# Replacements in an antibody Fv against SufT

The target is the Fe-S protein maturation auxiliary factor SufT, from the Bacteroidota/Chlorobiota group.

Target sequence: MSRERTPKEQELFLKLKGVIDPELMVNIIDLGLVYDVKIDEEKNIIHVEMTLTSPGCPMGDMIMEDIKQLIINNYTEYEPDIQLIWNPPWTLENLTEDGKRFLNR

Starting Fv, numbered sequentially along each chain: VH: EVKLVESGGGLVQPGGSLKLSCAASGITYNMVLDSWVRQTPEKRLEWVAYISPDGAYTYYPDTVKGRFTISRDNAKNSLYLQMSSLRSEDTAMYYCARLSVDRENNKRKIVWGAGTTVTVSS VL: DIQMTQSPSSLSASLGGKVTITCKASQDLDEHIAWYQHKPGKGPRLLIQYASMRRPDIPSRFTGSGSGRDYSFSISNLEPEDIAIYYCLQRYSTKTFGGGTQLEIK

Co-folded model of the target and the binder:
Amino acid sequence: MSRERTPKEQELFLKLKGVIDPELMVNIIDLGLVYDVKIDEEKNIIHVEMTLTSPGCPMGDMIMEDIKQLIINNYTEYEPDIQLIWNPPWTLENLTEDGKRFLNR
Amino acid sequence: EVKLVESGGGLVQPGGSLKLSCAASGITYNMVLDSWVRQTPEKRLEWVAYISPDGAYTYYPDTVKGRFTISRDNAKNSLYLQMSSLRSEDTAMYYCARLSVDRENNKRKIVWGAGTTVTVSS
Amino acid sequence: DIQMTQSPSSLSASLGGKVTITCKASQDLDEHIAWYQHKPGKGPRLLIQYASMRRPDIPSRFTGSGSGRDYSFSISNLEPEDIAIYYCLQRYSTKTFGGGTQLEIK
Repeated sequence: MSRERTPKEQELFLKLKGVIDPELMVNIIDLGLVYDVKIDEEKNIIHVEMTLTSPGCPMGDMIMEDIKQLIINNYTEYEPDIQLIWNPPWTLENLTEDGKRFLNR
Repeated sequence: EVKLVESGGGLVQPGGSLKLSCAASGITYNMVLDSWVRQTPEKRLEWVAYISPDGAYTYYPDTVKGRFTISRDNAKNSLYLQMSSLRSEDTAMYYCARLSVDRENNKRKIVWGAGTTVTVSS
Repeated sequence: DIQMTQSPSSLSASLGGKVTITCKASQDLDEHIAWYQHKPGKGPRLLIQYASMRRPDIPSRFTGSGSGRDYSFSISNLEPEDIAIYYCLQRYSTKTFGGGTQLEIK
């Protein structure tokens, strides 16, 4: 199945750079925490599939809430559905080139 | 450039209460998290509270849960720590800290205050 | 709860020398560990995160390494401004500091 994002999905994906992992001080896009963004125009649901850098991270709930609020505030007719997934697990290979630079690597 | 100044420390008896304040001045872009951290006389460090920018999310370790309350007043650009049922082991230097990110320039900064001392003693 | 055992509790070393501080965790941290420097009258300063990633502005003479449960932090070419207490912090689950290491320079 194609994984190409629509223009609206791409816009949201870029806006998610505003969401910060407070432990690593890097946005969740450049950490590679967001695996997929899908907007269901028939049901007005925005699906976000994401992971965390550690399964025991206490900041996970704050990060997920920040994503929900971003969607509520910028896509007011849509219901957010944030799914936390662990497969594949996050590794340092998930970092974008900008993520590596932000972590001084 | 943001600056944090703590106040409200002092000497209090066990079982007493105290409210710490942290006044922020300067411009904070894209605030991410505010917190309180303490250092005991034995030089141990402890994160004692976190709060999100809108105040909707707070977190406390078991050592202070139920006794300490972090809060904020965004109109006054201030962070608070209400401490109650104080014990001698709460004696420490208390620091506030702010994590912010300038998302346009991707600059990440954590700023600390200089601390305020709380002494819990008979 | 994750226990962090930091050693030694104090160190004394010569200018220009090298010191190494260790932290052992009660479980795997998957490199979710940070190292802080704390000087009197100042807030703690984050030096290294994710086991080995130095923050911007931190000199290369500060290094971190390790995996699993066993982590190390080293300072080479010691300078007088390195006199401080150094802490590891696990960030895998909740936040737990090690007991701290007081560095003195003679």

All structures and outcomes here are computed predictions, judged at the binding interface, and none is measured.

## Variant 1: heavy K109R

Heavy K109, in CDR-H3, has no steady contact with the target. Does exchanging one positive side chain for another matter here?

Result: Predicted binding is reduced, and the starting design remains the baseline. The variant cannot be placed reliably on the target, and the contacts do not explain why.

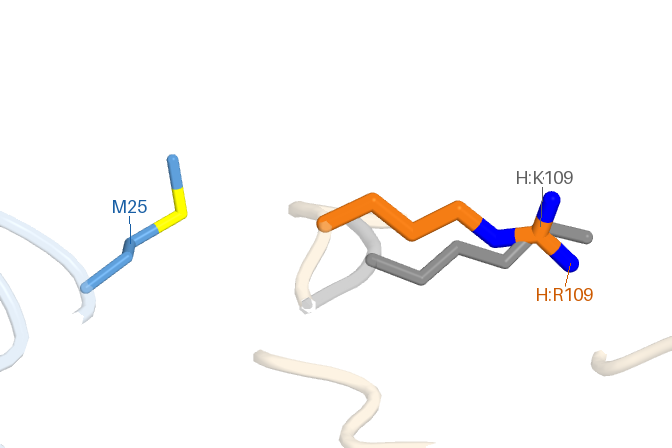
Heavy K109R near target M25, with the old side chain gray, the new one orange and the target blue. Here and below, any dashes link polar atoms that lie close in one sampled model; only those that persist from model to model count as bonds in the text.

## Variant 2: heavy R108F, light H32M

Heavy R108 in CDR-H3 touches target M25 and hydrogen-bonds to its backbone. Light H32 in CDR-L1 does likewise with target T53 and also meets target S54. How do two nonpolar replacements fare?

Result: The pair is predicted to be harmful and is dropped. No dependable complex emerges. Neither new side chain can make those hydrogen bonds, but the loss cannot be assigned to either one.

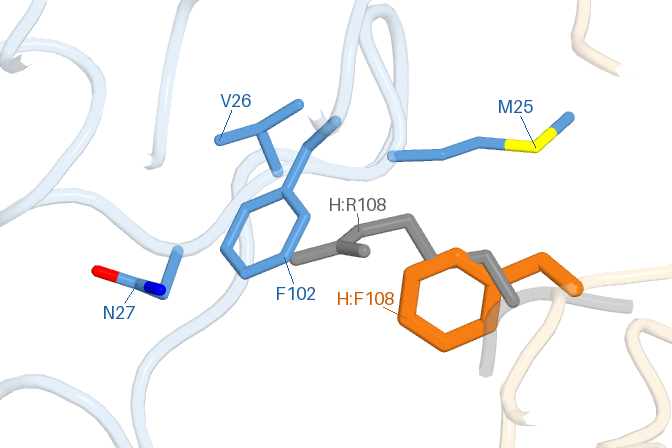
Heavy R108F, overlaid on the baseline pose, with target M25, V26, N27 and F102.

## Variant 3: heavy S52E, heavy Y57N

Both CDR-H2 residues rest against target M62, in a helix. What happens with glutamate and asparagine there?

Result: Predicted affinity is lower, so the baseline stays. The binding geometry is uncertain, though a charge beside the nonpolar methionine is a plausible cost.

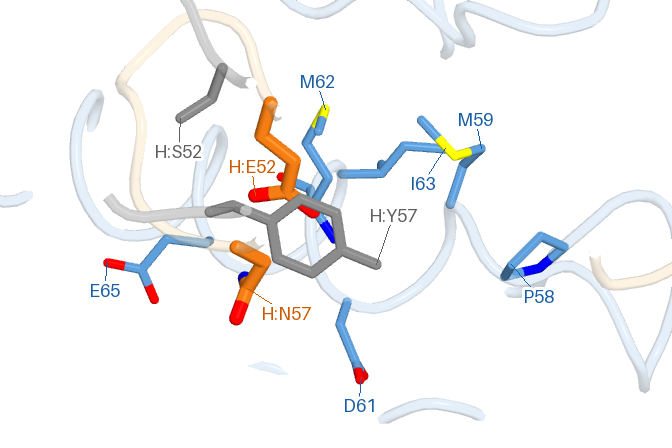
Heavy S52E and Y57N, overlaid on the baseline pose, near target M59, D61, M62 and E65.

## Variant 4: heavy L33S, heavy R103T

Heavy L33 in CDR-H1 contacts target M59 and M62, while heavy R103 in CDR-H3 hydrogen-bonds to the backbone of target G18. What follows from shortening both?

Result: The variant is inferior by the score and is set aside. It has no reliable placement. Lost nonpolar contact, a lost hydrogen bond or both could be responsible.

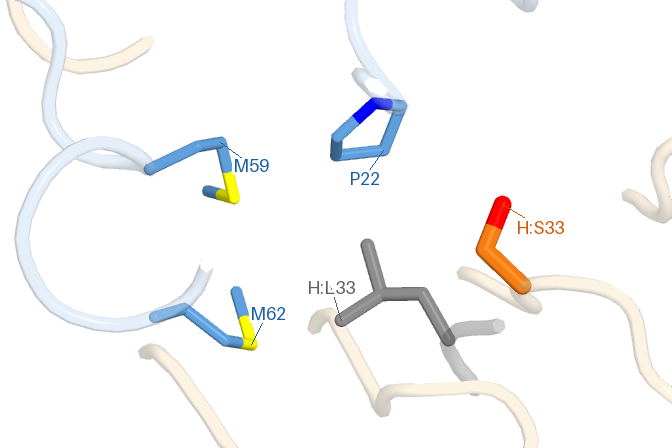
Heavy L33S with target P22, M59 and M62.

## Variant 5: heavy V32I, light Y92W

Heavy V32 in CDR-H1 touches target I20. Light Y92 in CDR-L3 lies against target S54 and P55, and its backbone hydrogen-bonds to target S54 and C57. What do larger side chains do?

Result: Predicted binding is improved, and both replacements enter the baseline. The contacts persist, except for the bond to target C57. Either larger side chain may cover its target loop more fully.

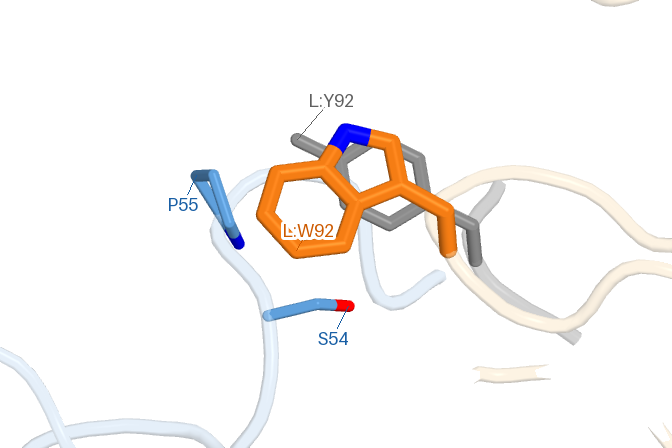
Light Y92W with target S54 and P55.

## Variant 6: heavy I32F, heavy S52A, heavy R103M

Heavy I32 meets target I20, heavy S52 meets target M62, and heavy R103 bonds to the backbone of target G18. How does this nonpolar trio compare?

Result: Predicted binding is essentially unchanged, and the baseline is retained. Heavy F32 touches target M25 instead, heavy A52 keeps target M62, and heavy M103 has no steady partner. A hydrogen bond from heavy Y57 to target E65 also disappears. The lost bonds may matter little, or be offset by nonpolar contact.

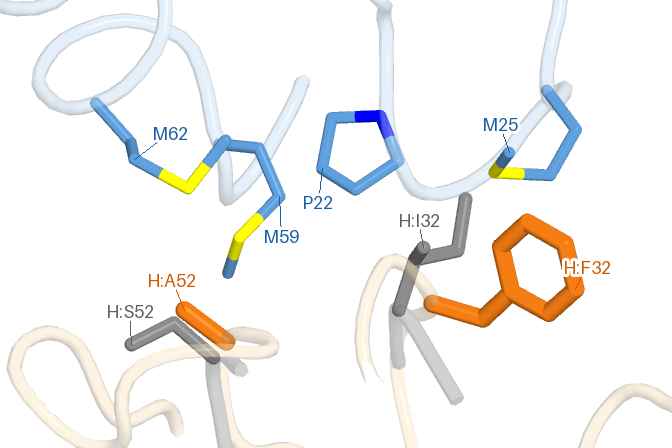
Heavy I32F and S52A, with the old binder overlaid on the new pose, near target P22, M25, M59 and M62.

## Variant 7: heavy L33F, heavy R108E, light Y50N

Heavy L33 contacts target P22, M59 and M62, and heavy R108 engages target M25. Light Y50, in CDR-L2, lies against target W90 and L92. What comes of added bulk, a reversed charge and a removed ring?

Result: Predicted affinity is much lower, and nothing is kept. No trustworthy complex is modelled. Crowding at heavy 33, an acid beside methionine and lost aromatic contact are all possible causes.

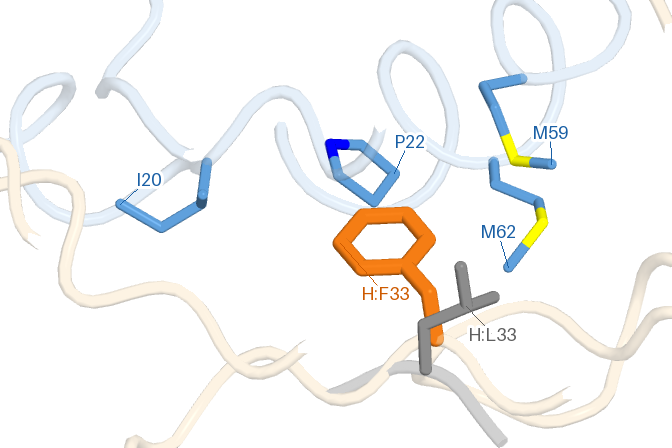
Heavy L33F, overlaid on the baseline pose, with target I20, P22, M59 and M62.

## Variant 8: light M53I

Light M53 in CDR-L2 sits against the helical target residues L92 and L103. Does a branched side chain make a difference?

Result: The replacement is predicted to be helpful and joins the baseline. Isoleucine touches the same leucines, so the contacts alone do not explain the gain. Being less flexible than methionine, it may give up less freedom in the complex.

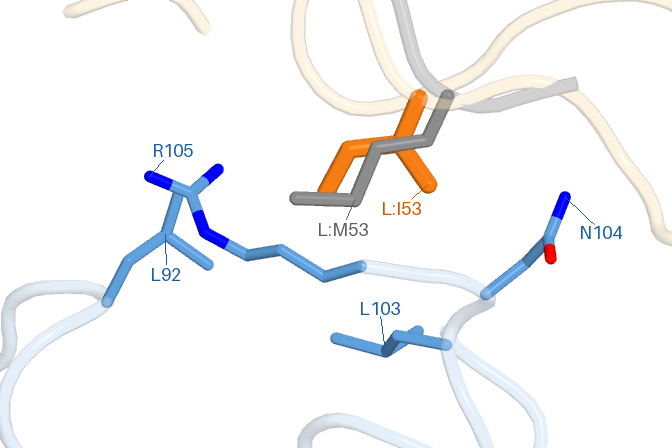
Light M53I with target L92, L103, N104 and R105.

## Variant 9: light T94P

Light T94 in CDR-L3 only grazes target G56. What does proline do here?

Result: Predicted binding is sharply reduced, so threonine stays. The variant finds no convincing position. Proline restricts the backbone and removes its amide hydrogen, which may distort a loop whose neighbouring residues contact the target.

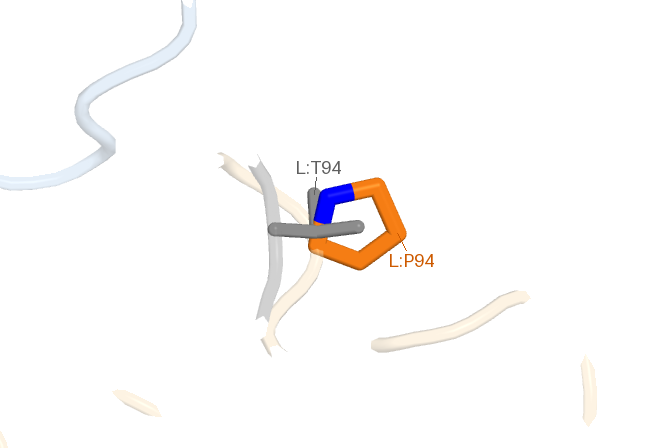
Light T94P, overlaid on the baseline pose, with no target residue close enough to draw.

## Variant 10: heavy Y50D, light Y50R

Heavy Y50 in CDR-H2 touches target M59, and light Y50 touches target W90 and L92. How do charges compare with these rings?

Result: The variant is far inferior by the score, and both tyrosines remain. Its placement is unresolved. Both target patches are hydrophobic and probably suit charged groups poorly, although the two effects cannot be separated.

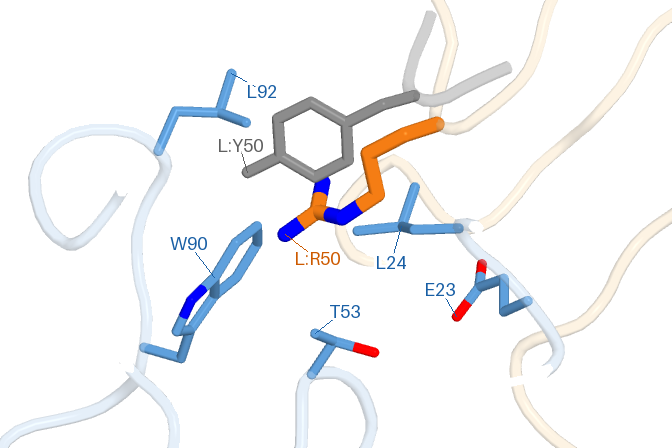
Light Y50R with target E23, L24, T53, W90 and L92.

## Variant 11: heavy Y57A, heavy K107R, heavy K109R

Heavy Y57 now contacts target D61 and hydrogen-bonds to target E65. Neither CDR-H3 lysine has a steady target partner. What is the combined effect?

Result: The set is predicted to be very harmful and is discarded. No reliable structure shows why. Removing the tyrosine contacts may contribute, but heavy K109R is a suspect because it is unfavorable alone in variant 1.

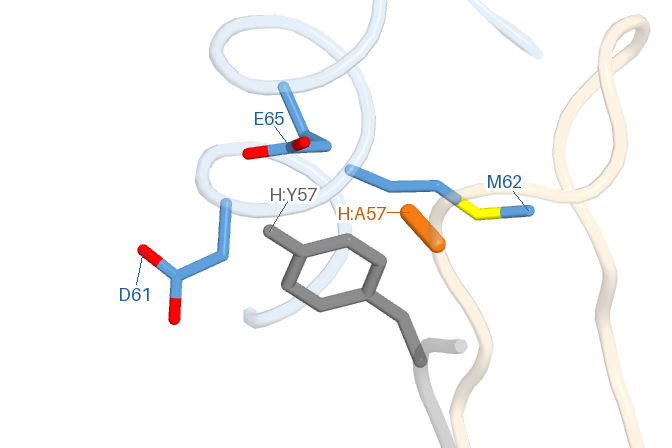
Heavy Y57A with target D61, M62 and E65.

## Variant 12: heavy D54S, heavy K107R, heavy R108F

Heavy D54 in CDR-H2 and heavy K107 make no lasting target contact, while heavy R108 touches target M25 and bonds to its backbone. How does this combination fare?

Result: Predicted affinity is higher, and all three replacements are carried forward. Heavy F108 gives up the hydrogen bond but reaches both I20 and M25 of the target, while heavy S54 and R107 remain without steady partners. A ring on this hydrophobic patch is a plausible, though not isolated, cause. Its success here shifts suspicion in variant 2 toward light H32M.

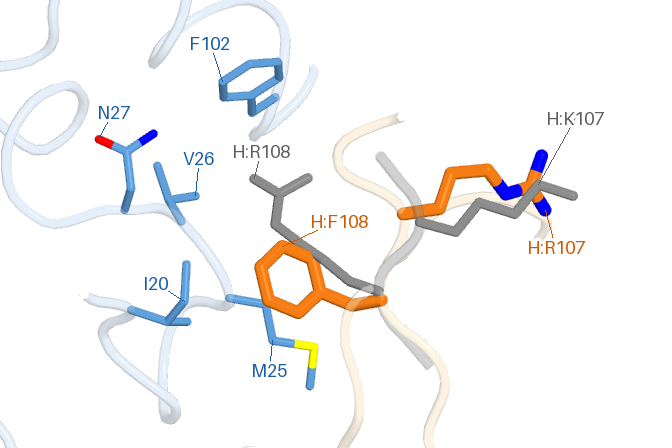
Heavy R108F and K107R with target I20, M25, V26, N27 and F102.

## Variant 13: heavy A56S, heavy N106G, heavy F108Y

Heavy A56 in CDR-H2 has no steady contact, heavy N106 in CDR-H3 touches target F102, and heavy F108 covers target I20 and M25. What do two hydroxyls and a glycine change?

Result: Predicted binding is reduced, and the baseline holds. Heavy S56 brushes target E65, heavy Y108 keeps both partners, and heavy G106 loses target F102. That loss, a looser loop or a hydroxyl near nonpolar residues could account for the decline.

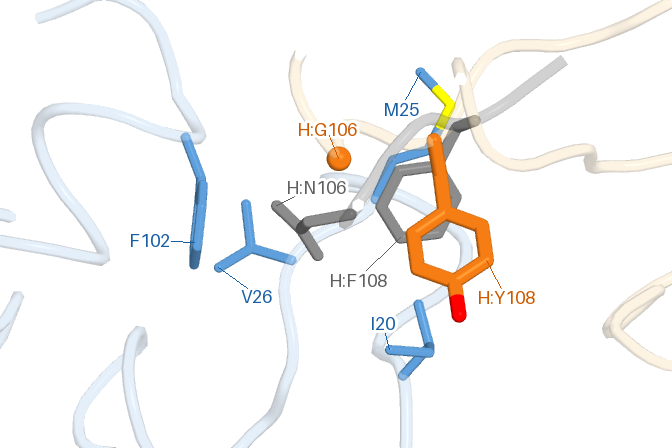
Heavy F108Y and N106G with target I20, M25, V26 and F102.

## Variant 14: heavy S52E, heavy L99N, light Q49P

Heavy S52 meets target M62, and heavy L99 in CDR-H3 lies against target P22 and M25. Light Q49, in the framework, touches target L24 and hydrogen-bonds to its backbone. What happens when all three change?

Result: Predicted affinity is far lower, and none is adopted. The complex is poorly defined. Heavy E52 and N99 would bring polar groups to hydrophobic surfaces, and proline cannot supply glutamine's hydrogen bond, so each may contribute.

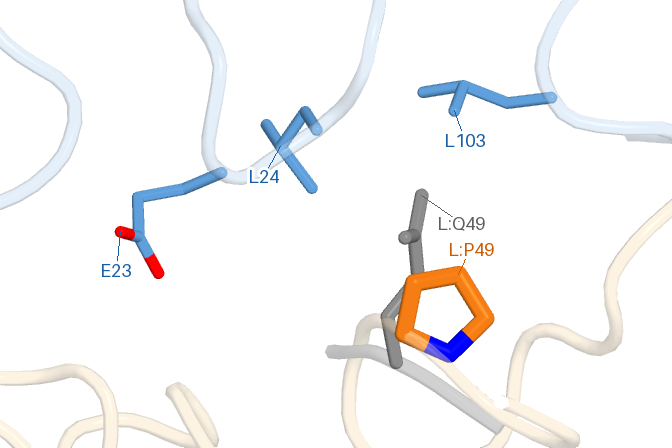
Light Q49P, overlaid on the baseline pose, with target E23, L24 and L103.

## Variant 15: heavy L33T, heavy P53K, heavy Y57A

Heavy L33 contacts target M59 and M62, heavy Y57 contacts target D61 and M62, and heavy P53 in CDR-H2 has no steady partner. What comes of two smaller side chains and a lysine?

Result: The variant is superior by the score and becomes the baseline. Heavy T33 touches target P22, heavy A57 meets target D61, M62 and E65, and heavy K53 makes no steady contact. Target E65 also gains a hydrogen bond from heavy S54 and contact with heavy A56. Together, the replacements may let CDR-H2 settle closer to the target helix.

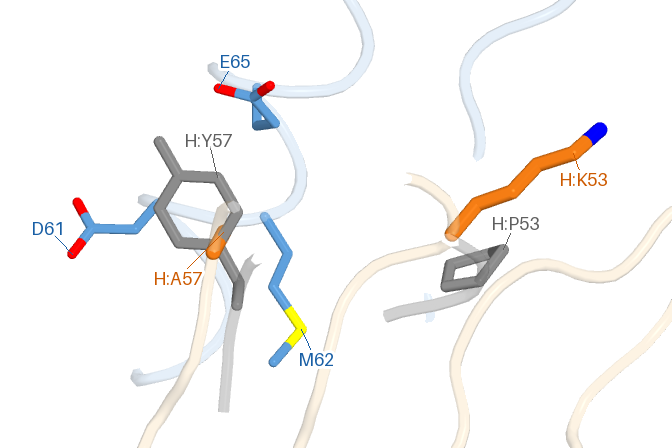
Heavy Y57A and P53K with target D61, M62 and E65.

## Variant 16: heavy A57G, light I53M, light R91K

Heavy A57 touches target D61, M62 and E65, and light I53 now touches target L103 and R105. Light R91 in CDR-L3 forms a salt bridge with target E23 and hydrogen-bonds to its backbone. Do three conservative replacements matter?

Result: Together they are predicted to be harmful and are not kept. Heavy G57 only skims target E65, and light K91 retains the salt bridge without the hydrogen bond. Light M53 adds target L92 but reverses the favorable replacement of variant 8. Hydrogen bonds from heavy S54 to target E65 and from the light R54 backbone to target N104 also vanish, so several losses probably add up.

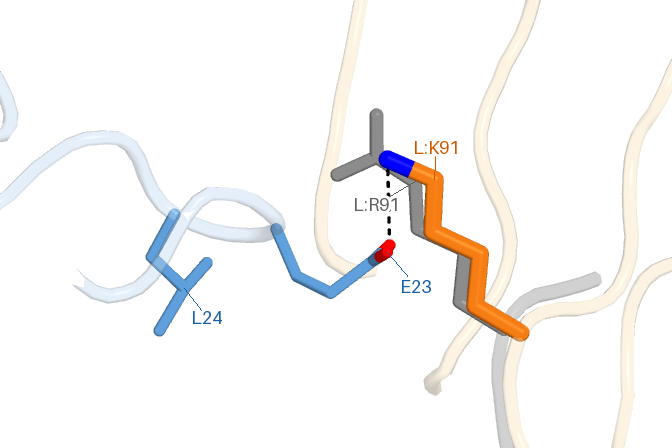
Light R91K with target E23 and L24.

## Variant 17: heavy I110R, light H32M, light R91K

Heavy I110 in CDR-H3 rests on target M25, light H32 bonds to the backbone of target T53, and light R91 pairs with target E23. How does this set compare?

Result: It is inferior by the score, leaving the baseline in place. Heavy R110 trades target M25 for a hydrogen bond to the backbone of target P22. Light M32 touches target T53 without bonding, light K91 keeps arginine's interactions, and light P56 gains contact with target N104. The losses at target M25 and T53 may outweigh the gains.

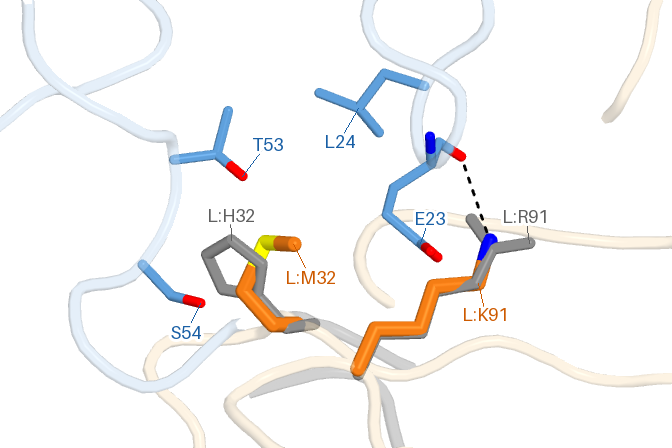
Light R91K and H32M with target E23, L24, T53 and S54.

## Variant 18: light H32M, light R91D

Light H32 hydrogen-bonds to target T53, and light R91 forms its salt bridge with target E23. What follows when methionine accompanies a charge reversal?

Result: Predicted binding is greatly reduced, and the pair is rejected. The Fv sits differently, with light M32 against target K17 and F102 and light D91 in a salt bridge with target R105. Repulsion from target E23 probably disfavors the original arrangement.

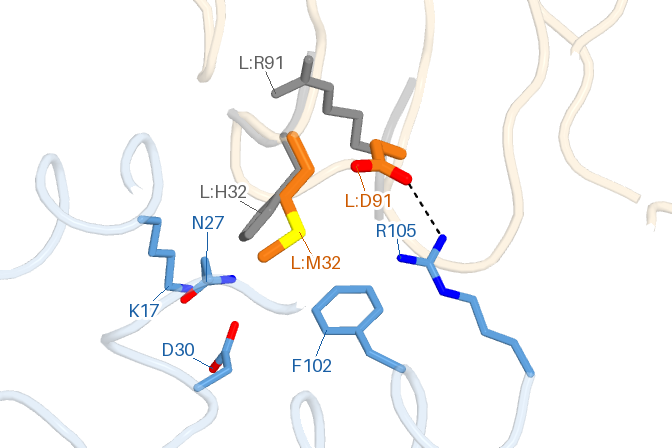
Light H32M and R91D, with the old binder overlaid on the new pose, near target K17, N27, D30, F102 and R105.

## The final design and what the predictions favor

The best design overall is variant 15: VH: EVKLVESGGGLVQPGGSLKLSCAASGITYNMITDSWVRQTPEKRLEWVAYISKSGAATYYPDTVKGRFTISRDNAKNSLYLQMSSLRSEDTAMYYCARLSVDRENNRFKIVWGAGTTVTVSS VL: DIQMTQSPSSLSASLGGKVTITCKASQDLDEHIAWYQHKPGKGPRLLIQYASIRRPDIPSRFTGSGSGRDYSFSISNLEPEDIAIYYCLQRWSTKTFGGGTQLEIK

It carries heavy V32I, L33T, P53K, D54S, Y57A, K107R and R108F, with light M53I and Y92W. Its predicted binding is greatly improved over the start, and its modelled interface is moderately confident. Of these replacements, only light M53I is tested alone.

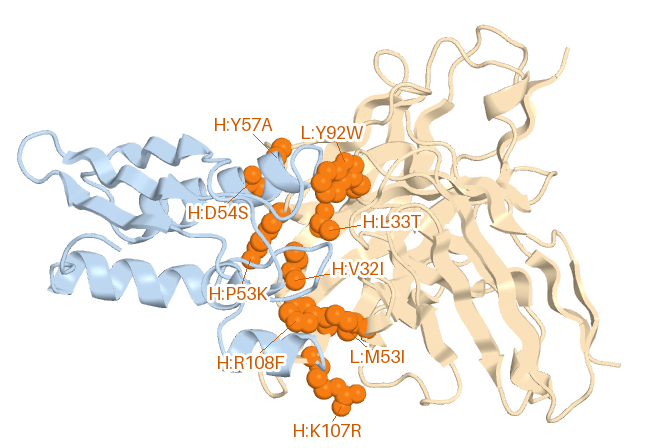
The final complex, with the target pale blue, the binder pale orange and side chains that differ from the start as orange spheres.

The predictions favor hydrophobic cover for target I20, P22 and M25, supplied by heavy I32, L99, F108 and I110, with heavy T33 alongside. Along the target helix from M59 to Q69, they favor aromatic heavy Y50 and small side chains at heavy 52, 54, 56 and 57, with heavy S54 hydrogen-bonding to target E65.

On the light chain, aromatic Y50 suits target W90 and L92, branched I53 suits target L103, and W92 covers target S54 and P55. Positive light R91 and K95 pair with target E23, while light H32 and Q49 hydrogen-bond to the target backbone.

The predictions disfavor heavy K109R and light T94P, each tested alone, even though the original residues make little or no target contact. Combined replacements also suggest avoiding an acid at light 91, methionine at light 32, and charges facing hydrophobic patches at heavy 50, 52 and 110 or light 50.